# Shaping a minibinder for a Biomphalaria AIG1-type G domain

The target is an AIG1-type G domain-containing protein from Biomphalaria.

Target sequence: MNQLNFLLIGTSGNGISSLGNTILGQKYFKTSNNLLSNDCIAVKGVSHREDCLITVVDIPGIDTDNKNVDALKSFKALIQEALRLCEDGFTAIVFVLQFCSRYTRQEQETLKLIKATLGESVIAKSTICAFTHGDLYKHESESFETWCRSQKGNIQNFLTECNYRCLLFDNKTKDDLDQQKQLQKLLDLTDQTDRYSLNQFLSAEKERKSLEEEISSPILAQEAS

Starting binder, the first template: VRERFEAIEEKYGSRALTYFEIALEIYNRNHGHGHDDDDDDDDEEALFRLFERVAEAAERRRQ

The predicted pose of the binder on its target:
């Protein structure tokens, strides 16, 4: 039996917890229609689907209006908790975007926070991009894959970095076959990701602290303060 | 200030957040707690100059 572990990350309001419920096949994570979140913790859900043991860790949506060192520290704490909840690490990191939204500055700031916390290579090695609100995709003559490859600008840079490991979720579909196909696409994309575990997180932290130590002494010695 | 941060972010991407965290740590060691409250604009400028120096030094070491 395959064991597949997902960490869901994204900007507030992108339907992160709803996607988690779709992946689990049950209403496990709390969702909010008012775009205000009162959950400040990582939450783990587990289900058996498609002969796999699926684990999803849901964390609060990131609000980049508050970008500062406190936001970085808070996000690091959430990632540490997520890794504690899933000791084997994550088969993939799932970055959640809304299909109908432009790839905004807030989304770009969220990706910068993810890289600063999880490591500069996390998008390239371990990230799958999941677009929510797939019920709004109405192009009969254009596949979603073609739509992704036609994107330009900053979203093109992101999709290129994650090697076009992207998929569309319609969380509202009631067709069992459509639900199975969406989940199977996600599972297939995990063949292209490197596992992200505590070792990767600690290596990124060690690199930052080593850099800080190397830089601090010369700079502090030069300061006349 | 926001424009200067964004310029560094554009050049270095996500590494800019790491460099800012390092700069803030160095700044706080050098200035202590609540040291001088009459020159907040000067303190902010000093922090961003430190940020730029940290970013430049860190990028040299990456080569």
């Amino acid at each position: 039996m395959n064991q597949l572990n997902f960490l869901l990350i994204g900007t507030s309001g992108n339907g992160i917890s709803s996607l988690g419920n779709t992946i689990l096949g049950q209403k496990y994570f709390k969702t909010s229609n008012n775009l205000l979140s009162n959950d400040c913790i990582a939450v783990k859900g587990v289900s058996h689907r498609e002969d796999c043991l699926i684990t999803v860790v849901d964390i609060p949506g990131i609000d980049t209006d508050n970008k500062n060192v406190d936001a970085l520290k808070s996000f690091k704490a959430l990632i540490q908790e997520a890794l504690r909840l899933c000791e084997d690490g994550f088969t993939a990191i799932v970055f959640v975007l809304q299909f109908c939204s432009r790839y905004t500055r807030q989304e770009q700031e969220t990706l910068k926070l993810i890289k600063a916390t999880l490591g500069e290579s996390v998008i390239a090695k371990s990230t799958i991009c999941a677009f929510t609100h797939g019920d709004l995709y109405k192009h009969e003559s254009e596949s979603f894959e073609t739509w992704c490859r036609s994107q330009k600008g900053n979203i093109q840079n992101f999709l290129t970095e994650c090697n076009y490991r992207c998929l569309l979720f319609d969380n509202k579909t009631k067709d069992d076959l459509d639900q199975q196909k969406q989940l199977q696409k996600l599972l297939d994309l995990t063949d292209q990701t490197d596992r992200y575990s505590l070792n990767q997180f600690l290596s990124a932290e060690k690199e930052r602290k080593s850099l800080e130590e190397e830089i601090s002494s010369p700079i502090l010695a030069q300061e006349a303060s | 200030v926001r424009e200067r941060f964004e310029a560094i972010e554009e050049k270095y991407g996500s590494r800019a957040l790491t460099y800012f965290e390092i700069a803030l740590e160095i700044y706080n060691r050098n200035h202590g707690h609540g040291h001088d409250d009459d020159d907040d604009d000067d303190d902010e400028e000093a922090l961003f100059r430190l940020f730029e120096r940290v970013a430049e030094a860190a990028e040299r070491r990456r080569q």

All structures and binding effects here are model predictions, so experiments might show something different.

## Across the binder's helices

What happens if we change binder leucine 17 to isoleucine and glutamate 21 to lysine?

Result: The variant comes out behind in the prediction. Neither it nor the template is placed reliably on the target, so contacts cannot tell us why.

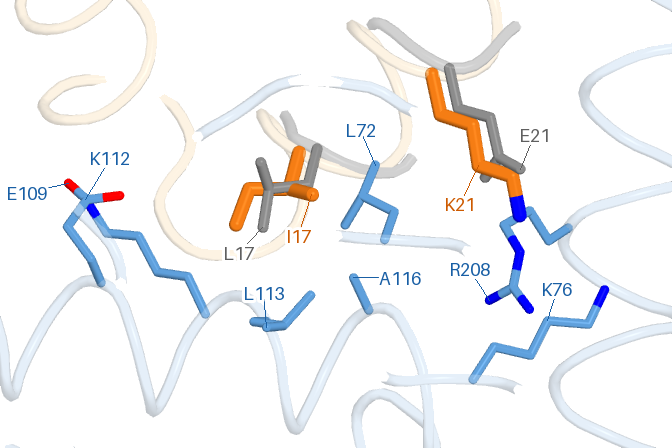
Leucine 17 to isoleucine and glutamate 21 to lysine, with old side chains gray, new ones orange and target residues, including Leu72 and Lys112, blue. These views use one predicted model apiece and draw its polar contacts as dashes; the description keeps to bonds found in a majority of the models.

How about arginine 2 to glutamine in helix 1, with tyrosine 19 to isoleucine in helix 2?

Result: This is a predicted loss. The binder's position remains too uncertain to explain it.

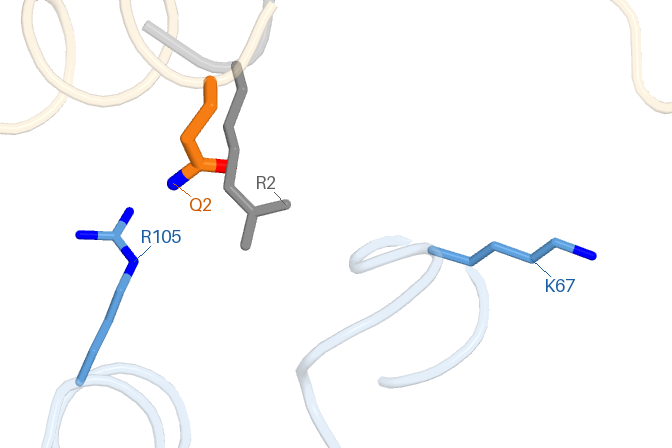
Arginine 2 to glutamine, with target Lys67 and Arg105.

What if each helix takes a substitution: glutamate 6 to tryptophan, isoleucine 26 to threonine and valine 54 to lysine?

Result: Together they are expected to hurt. There is still no dependable interface to interpret.

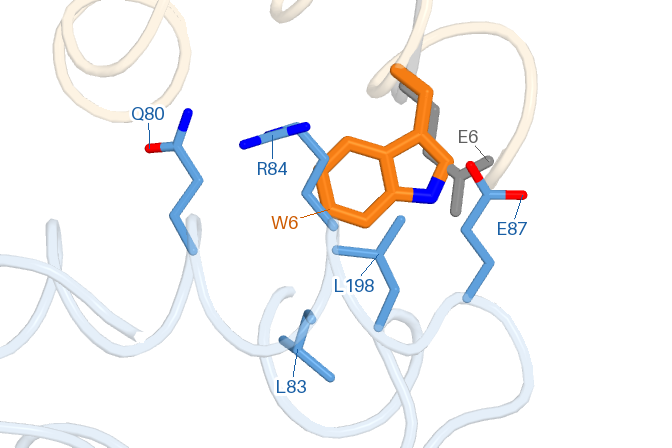
Glutamate 6 to tryptophan, with the old binder overlaid on the new pose near target Leu83 and Arg84.

Where do glutamate 9 to arginine and threonine 18 to lysine take us?

Result: They give a poorer predicted binder. Adding positive charge leaves the placement unresolved, and the starting design remains the template.

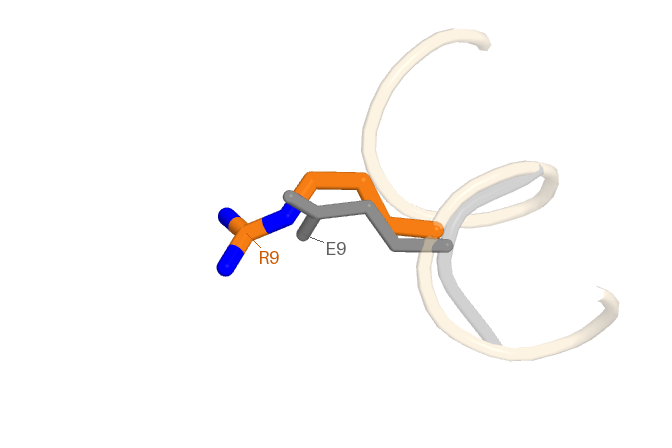
Glutamate 9 to arginine, with the old binder overlaid on the new pose and no target residue close enough to draw.

What about glutamate 9 to serine and asparagine 30 to isoleucine?

Result: The pair comes out ahead in the prediction and enters the template. A defined interface appears, with Ser9 in helix 1 hydrogen-bonding to target Lys112 and Ile30 in helix 2 resting against target Leu220 and Glu223. The small hydroxyl, the added nonpolar surface or both may help seat the binder.

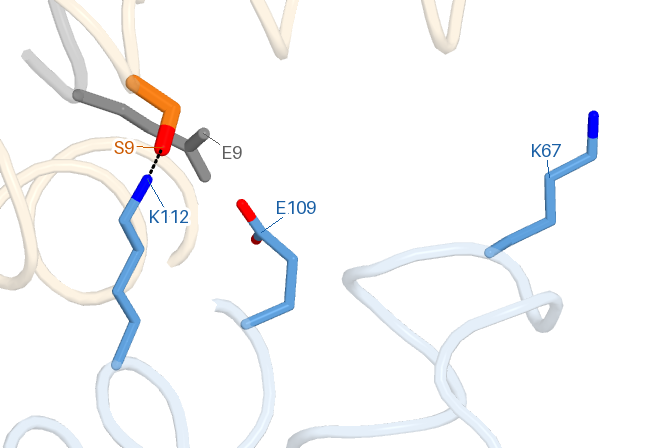
Glutamate 9 to serine, with target Glu109 and Lys112.

How does the binder respond to glutamate 10 to aspartate and threonine 18 to isoleucine?

Result: The combination is predicted to be advantageous and is kept. Where Glu10 had no lasting partner, Asp10 forms salt bridges with target Arg105 and Lys112, perhaps outweighing repulsion from target Glu109. Ile18 keeps threonine's contact with target Arg208 and adds target Ala116, a natural partner for a nonpolar side chain.

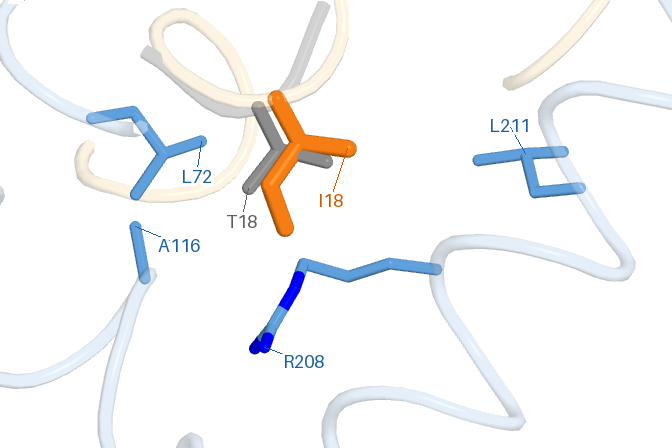
Threonine 18 to isoleucine, with target Ala116 and Arg208.

## Mid-helix 2 and neighbouring helix 3

What follows from glutamate 21 to aspartate and leucine 24 to tryptophan?

Result: A predicted gain, and both carry forward. Asp21 stays against target Leu72, giving up a salt bridge to target Lys76 but escaping the like charge of target Asp70. Trp24 covers target Val69 as leucine did, and also hydrogen-bonds to Asp70. Both substitutions plausibly suit that acidic residue better.

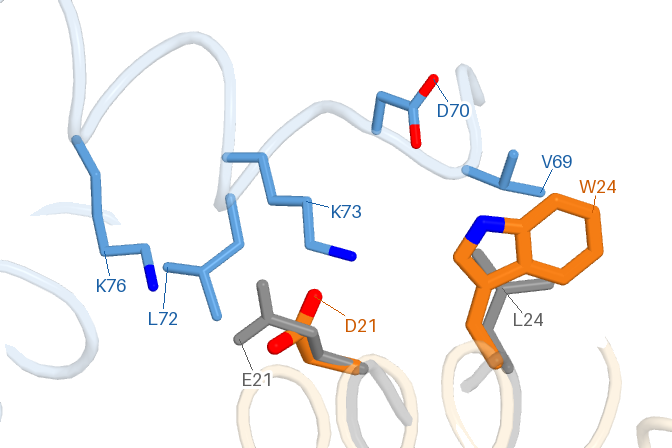
Glutamate 21 to aspartate and leucine 24 to tryptophan, with target Val69, Asp70 and Leu72.

And if we change aspartate 21 to tyrosine and arginine 61 to lysine?

Result: The variant falls behind in the prediction and is dropped. Tyr21 adds packing against target Lys73, but binder Trp24 loses its hydrogen bond. In helix 3, Lys61 reaches target Ile215 but lacks arginine's salt bridge to target Glu214. The new packing may not repay the lost polar interactions.

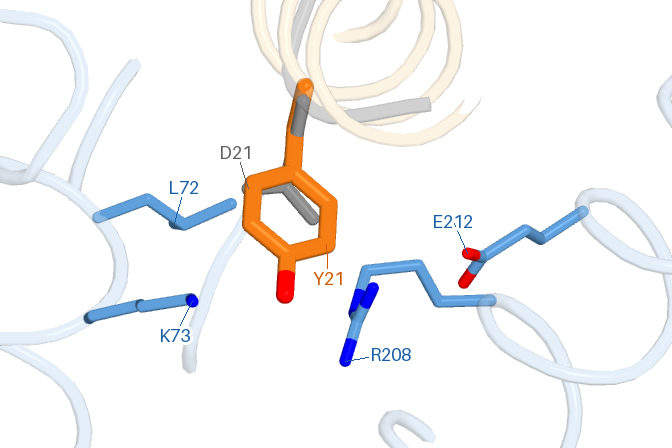
Aspartate 21 to tyrosine, with target Leu72 and Lys73.

What do arginine 53 to histidine and alanine 57 to methionine do in helix 3?

Result: They are predicted to be tolerated, with little change, so the template stands. His53 still touches target Ile219 but loses arginine's hydrogen bond to target Gln222 and salt bridge to target Glu223. Met57 extends from target Ile215 to Ile219, which may compensate.

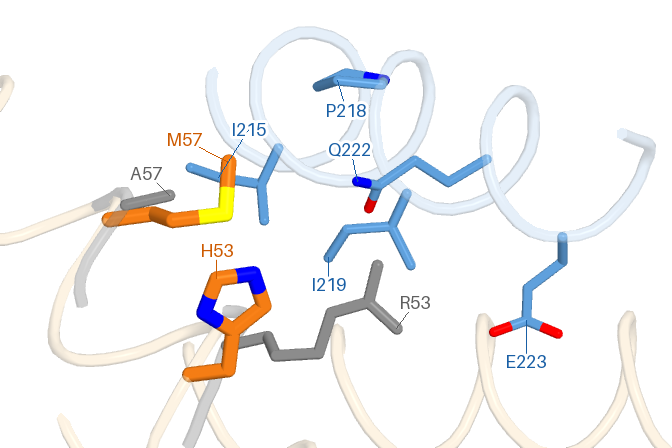
Arginine 53 to histidine and alanine 57 to methionine, with target Ile215, Ile219 and Glu223.

Which way do glutamate 25 to asparagine and asparagine 28 to arginine move things?

Result: They make a better predicted binder, the new template. Glu25 faced the like charge of target Glu212, whereas neutral Asn25 hydrogen-bonds to it. Position 28, previously without a steady partner, now puts positive charge near target Lys73. Asn25 therefore seems the likelier contributor, though neither substitution is tested alone.

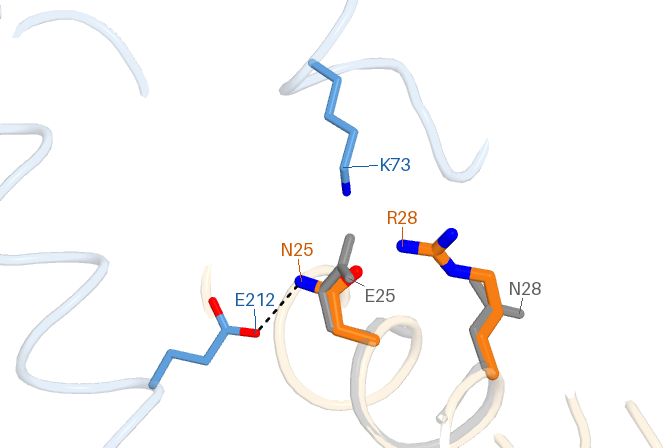
Glutamate 25 to asparagine and asparagine 28 to arginine, with target Lys73 and Glu212.

What would you expect from isoleucine 22 to histidine with arginine 53 to leucine?

Result: A large predicted loss rules the pair out. His22 hydrogen-bonds to the backbone of target Arg208 but leaves target Leu211, while Leu53 cannot make arginine's polar contacts. Because His53 also lost those contacts in a tolerated variant, suspicion leans toward disrupted nonpolar packing at position 22.

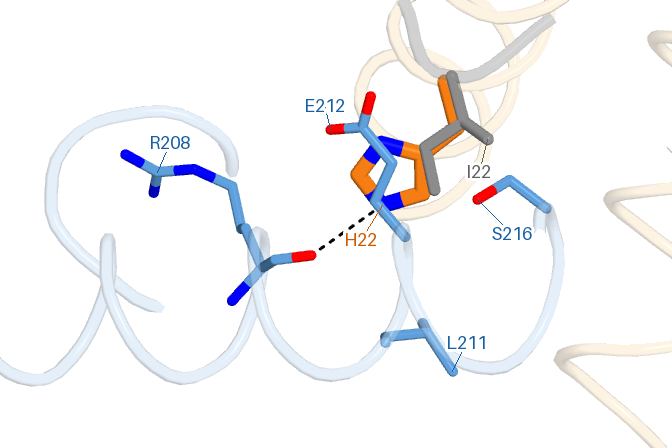
Isoleucine 22 to histidine, with target Arg208, Leu211 and Glu212.

## The start of helix 2

How do arginine 15 to tyrosine and leucine 17 to serine fare?

Result: They are predicted to be very damaging and are discarded. Tyr15 lies against target Glu120, which arginine only brushed. Leu17 packed against target Lys112, Leu113 and Ala116, whereas Ser17 makes only glancing contacts. A hydroxyl may suit this largely nonpolar patch poorly, but the tyrosine could also be responsible.

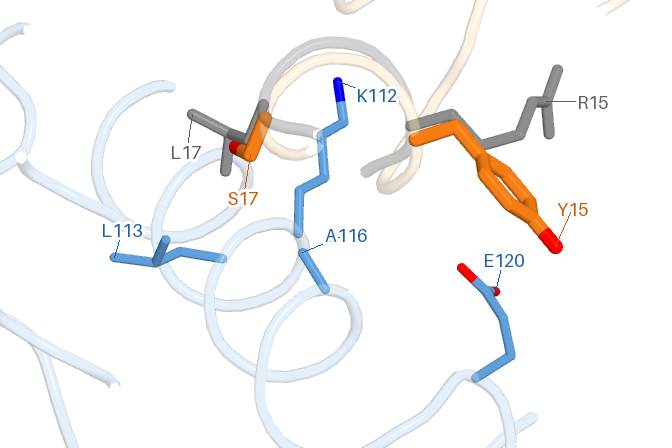
Leucine 17 to serine and arginine 15 to tyrosine, with target Leu113, Ala116 and Glu120.

What comes of serine 14 to glycine, arginine 29 to methionine and alanine 58 to serine?

Result: The variant comes out far behind in the prediction, leaving the template unchanged. Gly14 loses serine's hydrogen bond to target Glu120 and most of its packing around target Lys112 and Lys115, and may loosen the helix. Met29 and Ser58 still meet target Leu220 and Leu211 respectively, though their altered chemistry could matter too.

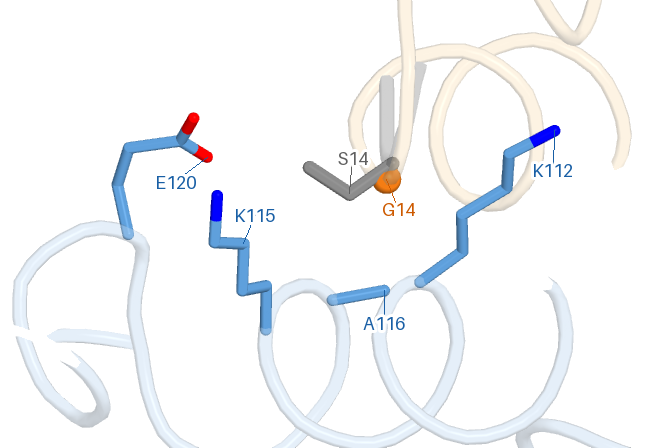
Serine 14 to glycine, with target Lys112, Lys115 and Glu120.

## Facing target Ile215 and its neighbours

What is the effect of isoleucine 22 to valine and isoleucine 26 to threonine?

Result: The pair is expected to hurt and is not kept. Val22 no longer reaches target Leu211. Thr26 hydrogen-bonds to target Ser216 and trades target Ile219 for Leu220. This stretch seems to prefer isoleucine's larger nonpolar surface.

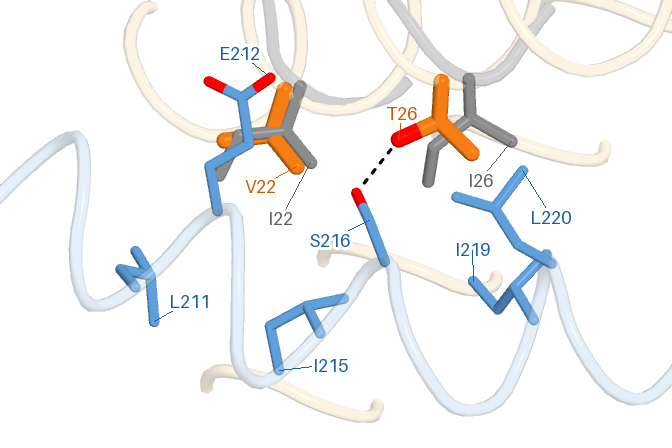
Isoleucine 26 to threonine and isoleucine 22 to valine, with target Leu211, Ser216 and Ile219.

And arginine 15 to lysine with valine 54 to serine?

Result: This is a much poorer predicted binder, so the template holds. Lys15 loses only a faint contact with target Glu120. Val54 sat against target Ile215, which Ser54 merely grazes, so a polar group replacing hydrophobic packing is the likelier cause.

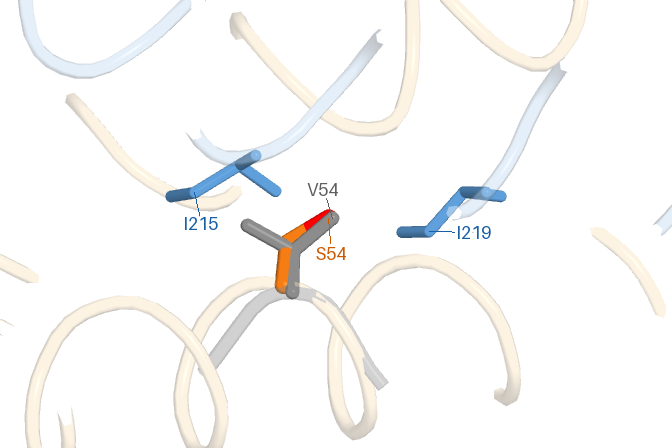
Valine 54 to serine, with target Ile215 and Ile219.

## Across the binding face

What happens with phenylalanine 5 to tyrosine, leucine 17 to alanine and alanine 57 to leucine?

Result: The set is expected to help and joins the template. Position 5 remains peripheral, and Ala17 gives up leucine's close packing. Leu57 adds target Ile219 to alanine's contact with Ile215, a plausible source of the gain. Bulk at position 17 thus appears dispensable here, suggesting that the Ser17 variant suffered from polarity or from Tyr15.

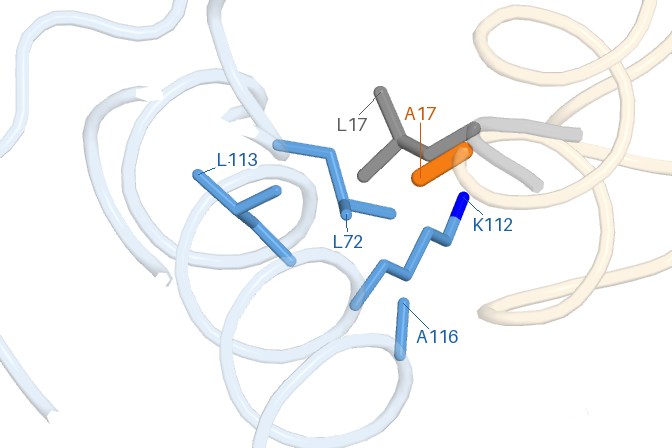
Leucine 17 to alanine, with target Leu72, Leu113 and Ala116.

How about aspartate 21 to glutamate, isoleucine 30 to leucine and valine 54 to phenylalanine?

Result: The predicted loss is large, and none is retained. Asp21 in this template forms a salt bridge with target Lys73. The longer Glu21 pairs with target Lys76 instead, and binder Asn25 also loses its bond to Lys73, so a disturbed polar network may be to blame. Leu30 and Phe54 keep their target partners, Glu223 and Ile215, but could fit less well.

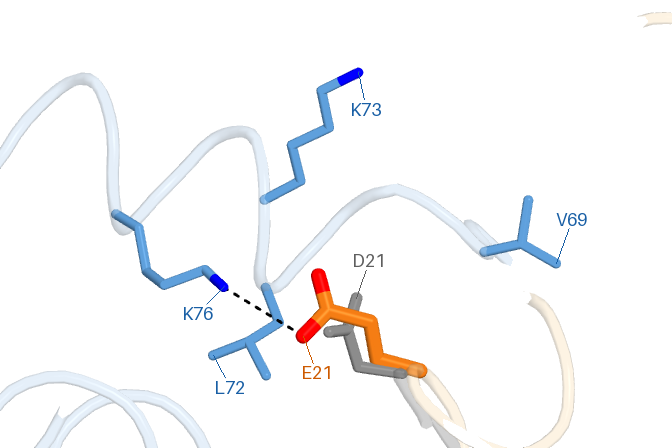
Aspartate 21 to glutamate, with target Leu72, Lys73 and Lys76.

What of glycine 13 to glutamate, in the loop before helix 2, and serine 14 to alanine?

Result: The prediction is about level, and the template stays. Either residue at position 13 just skims target Lys112. Ala14 keeps serine's packing against target Lys112 and Lys115 without its bond to target Glu120. Set beside the Gly14 variant, this suggests that packing or helix stability matters more than the hydroxyl.

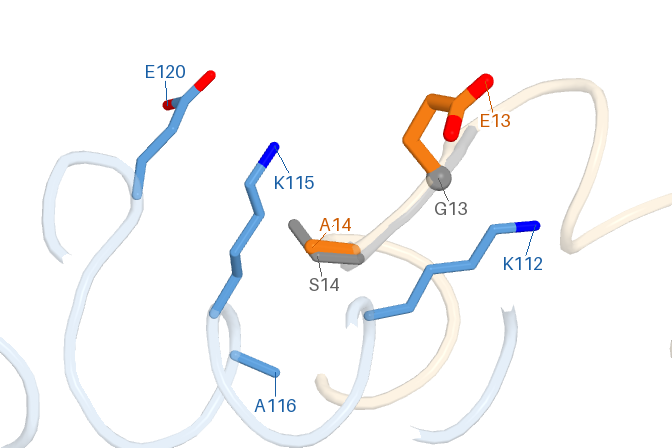
Serine 14 to alanine and glycine 13 to glutamate, with target Lys112, Lys115 and Glu120.

## The interface as a whole

The best design is the template that gained Tyr5, Ala17 and Leu57, and it is a far better predicted binder than the start. It also carries forward Ser9, Asp10, Ile18, Asp21, Trp24, Asn25, Arg28 and Ile30.

Final sequence: VRERYEAISDKYGSRAAIYFDIAWNIYRRIHGHGHDDDDDDDDEEALFRLFERVAELAERRRQ

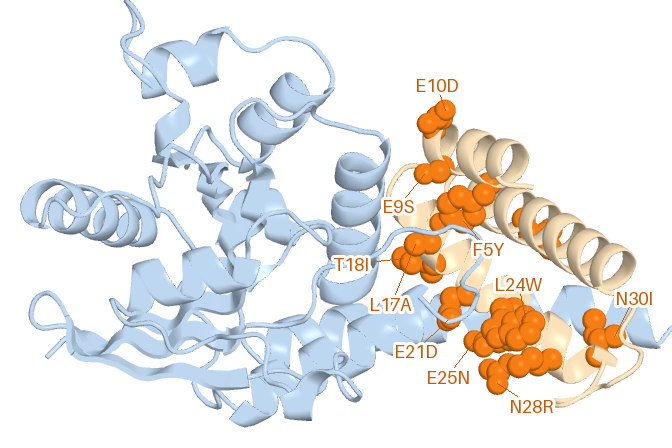
The final complex, with the target pale blue, the binder pale orange and side chains that differ from the start as orange spheres.

What does this target want? Substitutions always came in groups, so preferences at single positions are inferences. The predictions favor nonpolar side chains along the target helix from Arg208 to Glu223, supplied by binder Ile18, Ile22, Ile26, Ile30, Val54 and Leu57.

Near the target's charges, they favor short polar residues: binder Ser9 and Asp10 by target Lys112 and Arg105, and binder Asp21 and Asn25 by target Lys73 and Glu212. Binder Trp24 offers both packing and a hydrogen bond to the target loop at Val69 and Asp70, while alanine appears sufficient at binder positions 14 and 17.

The predictions disfavor combinations that put glycine at binder position 14, serine at 17 or 54, a longer side chain at 21, an acid at 25, or smaller or more polar residues at 22 and 26.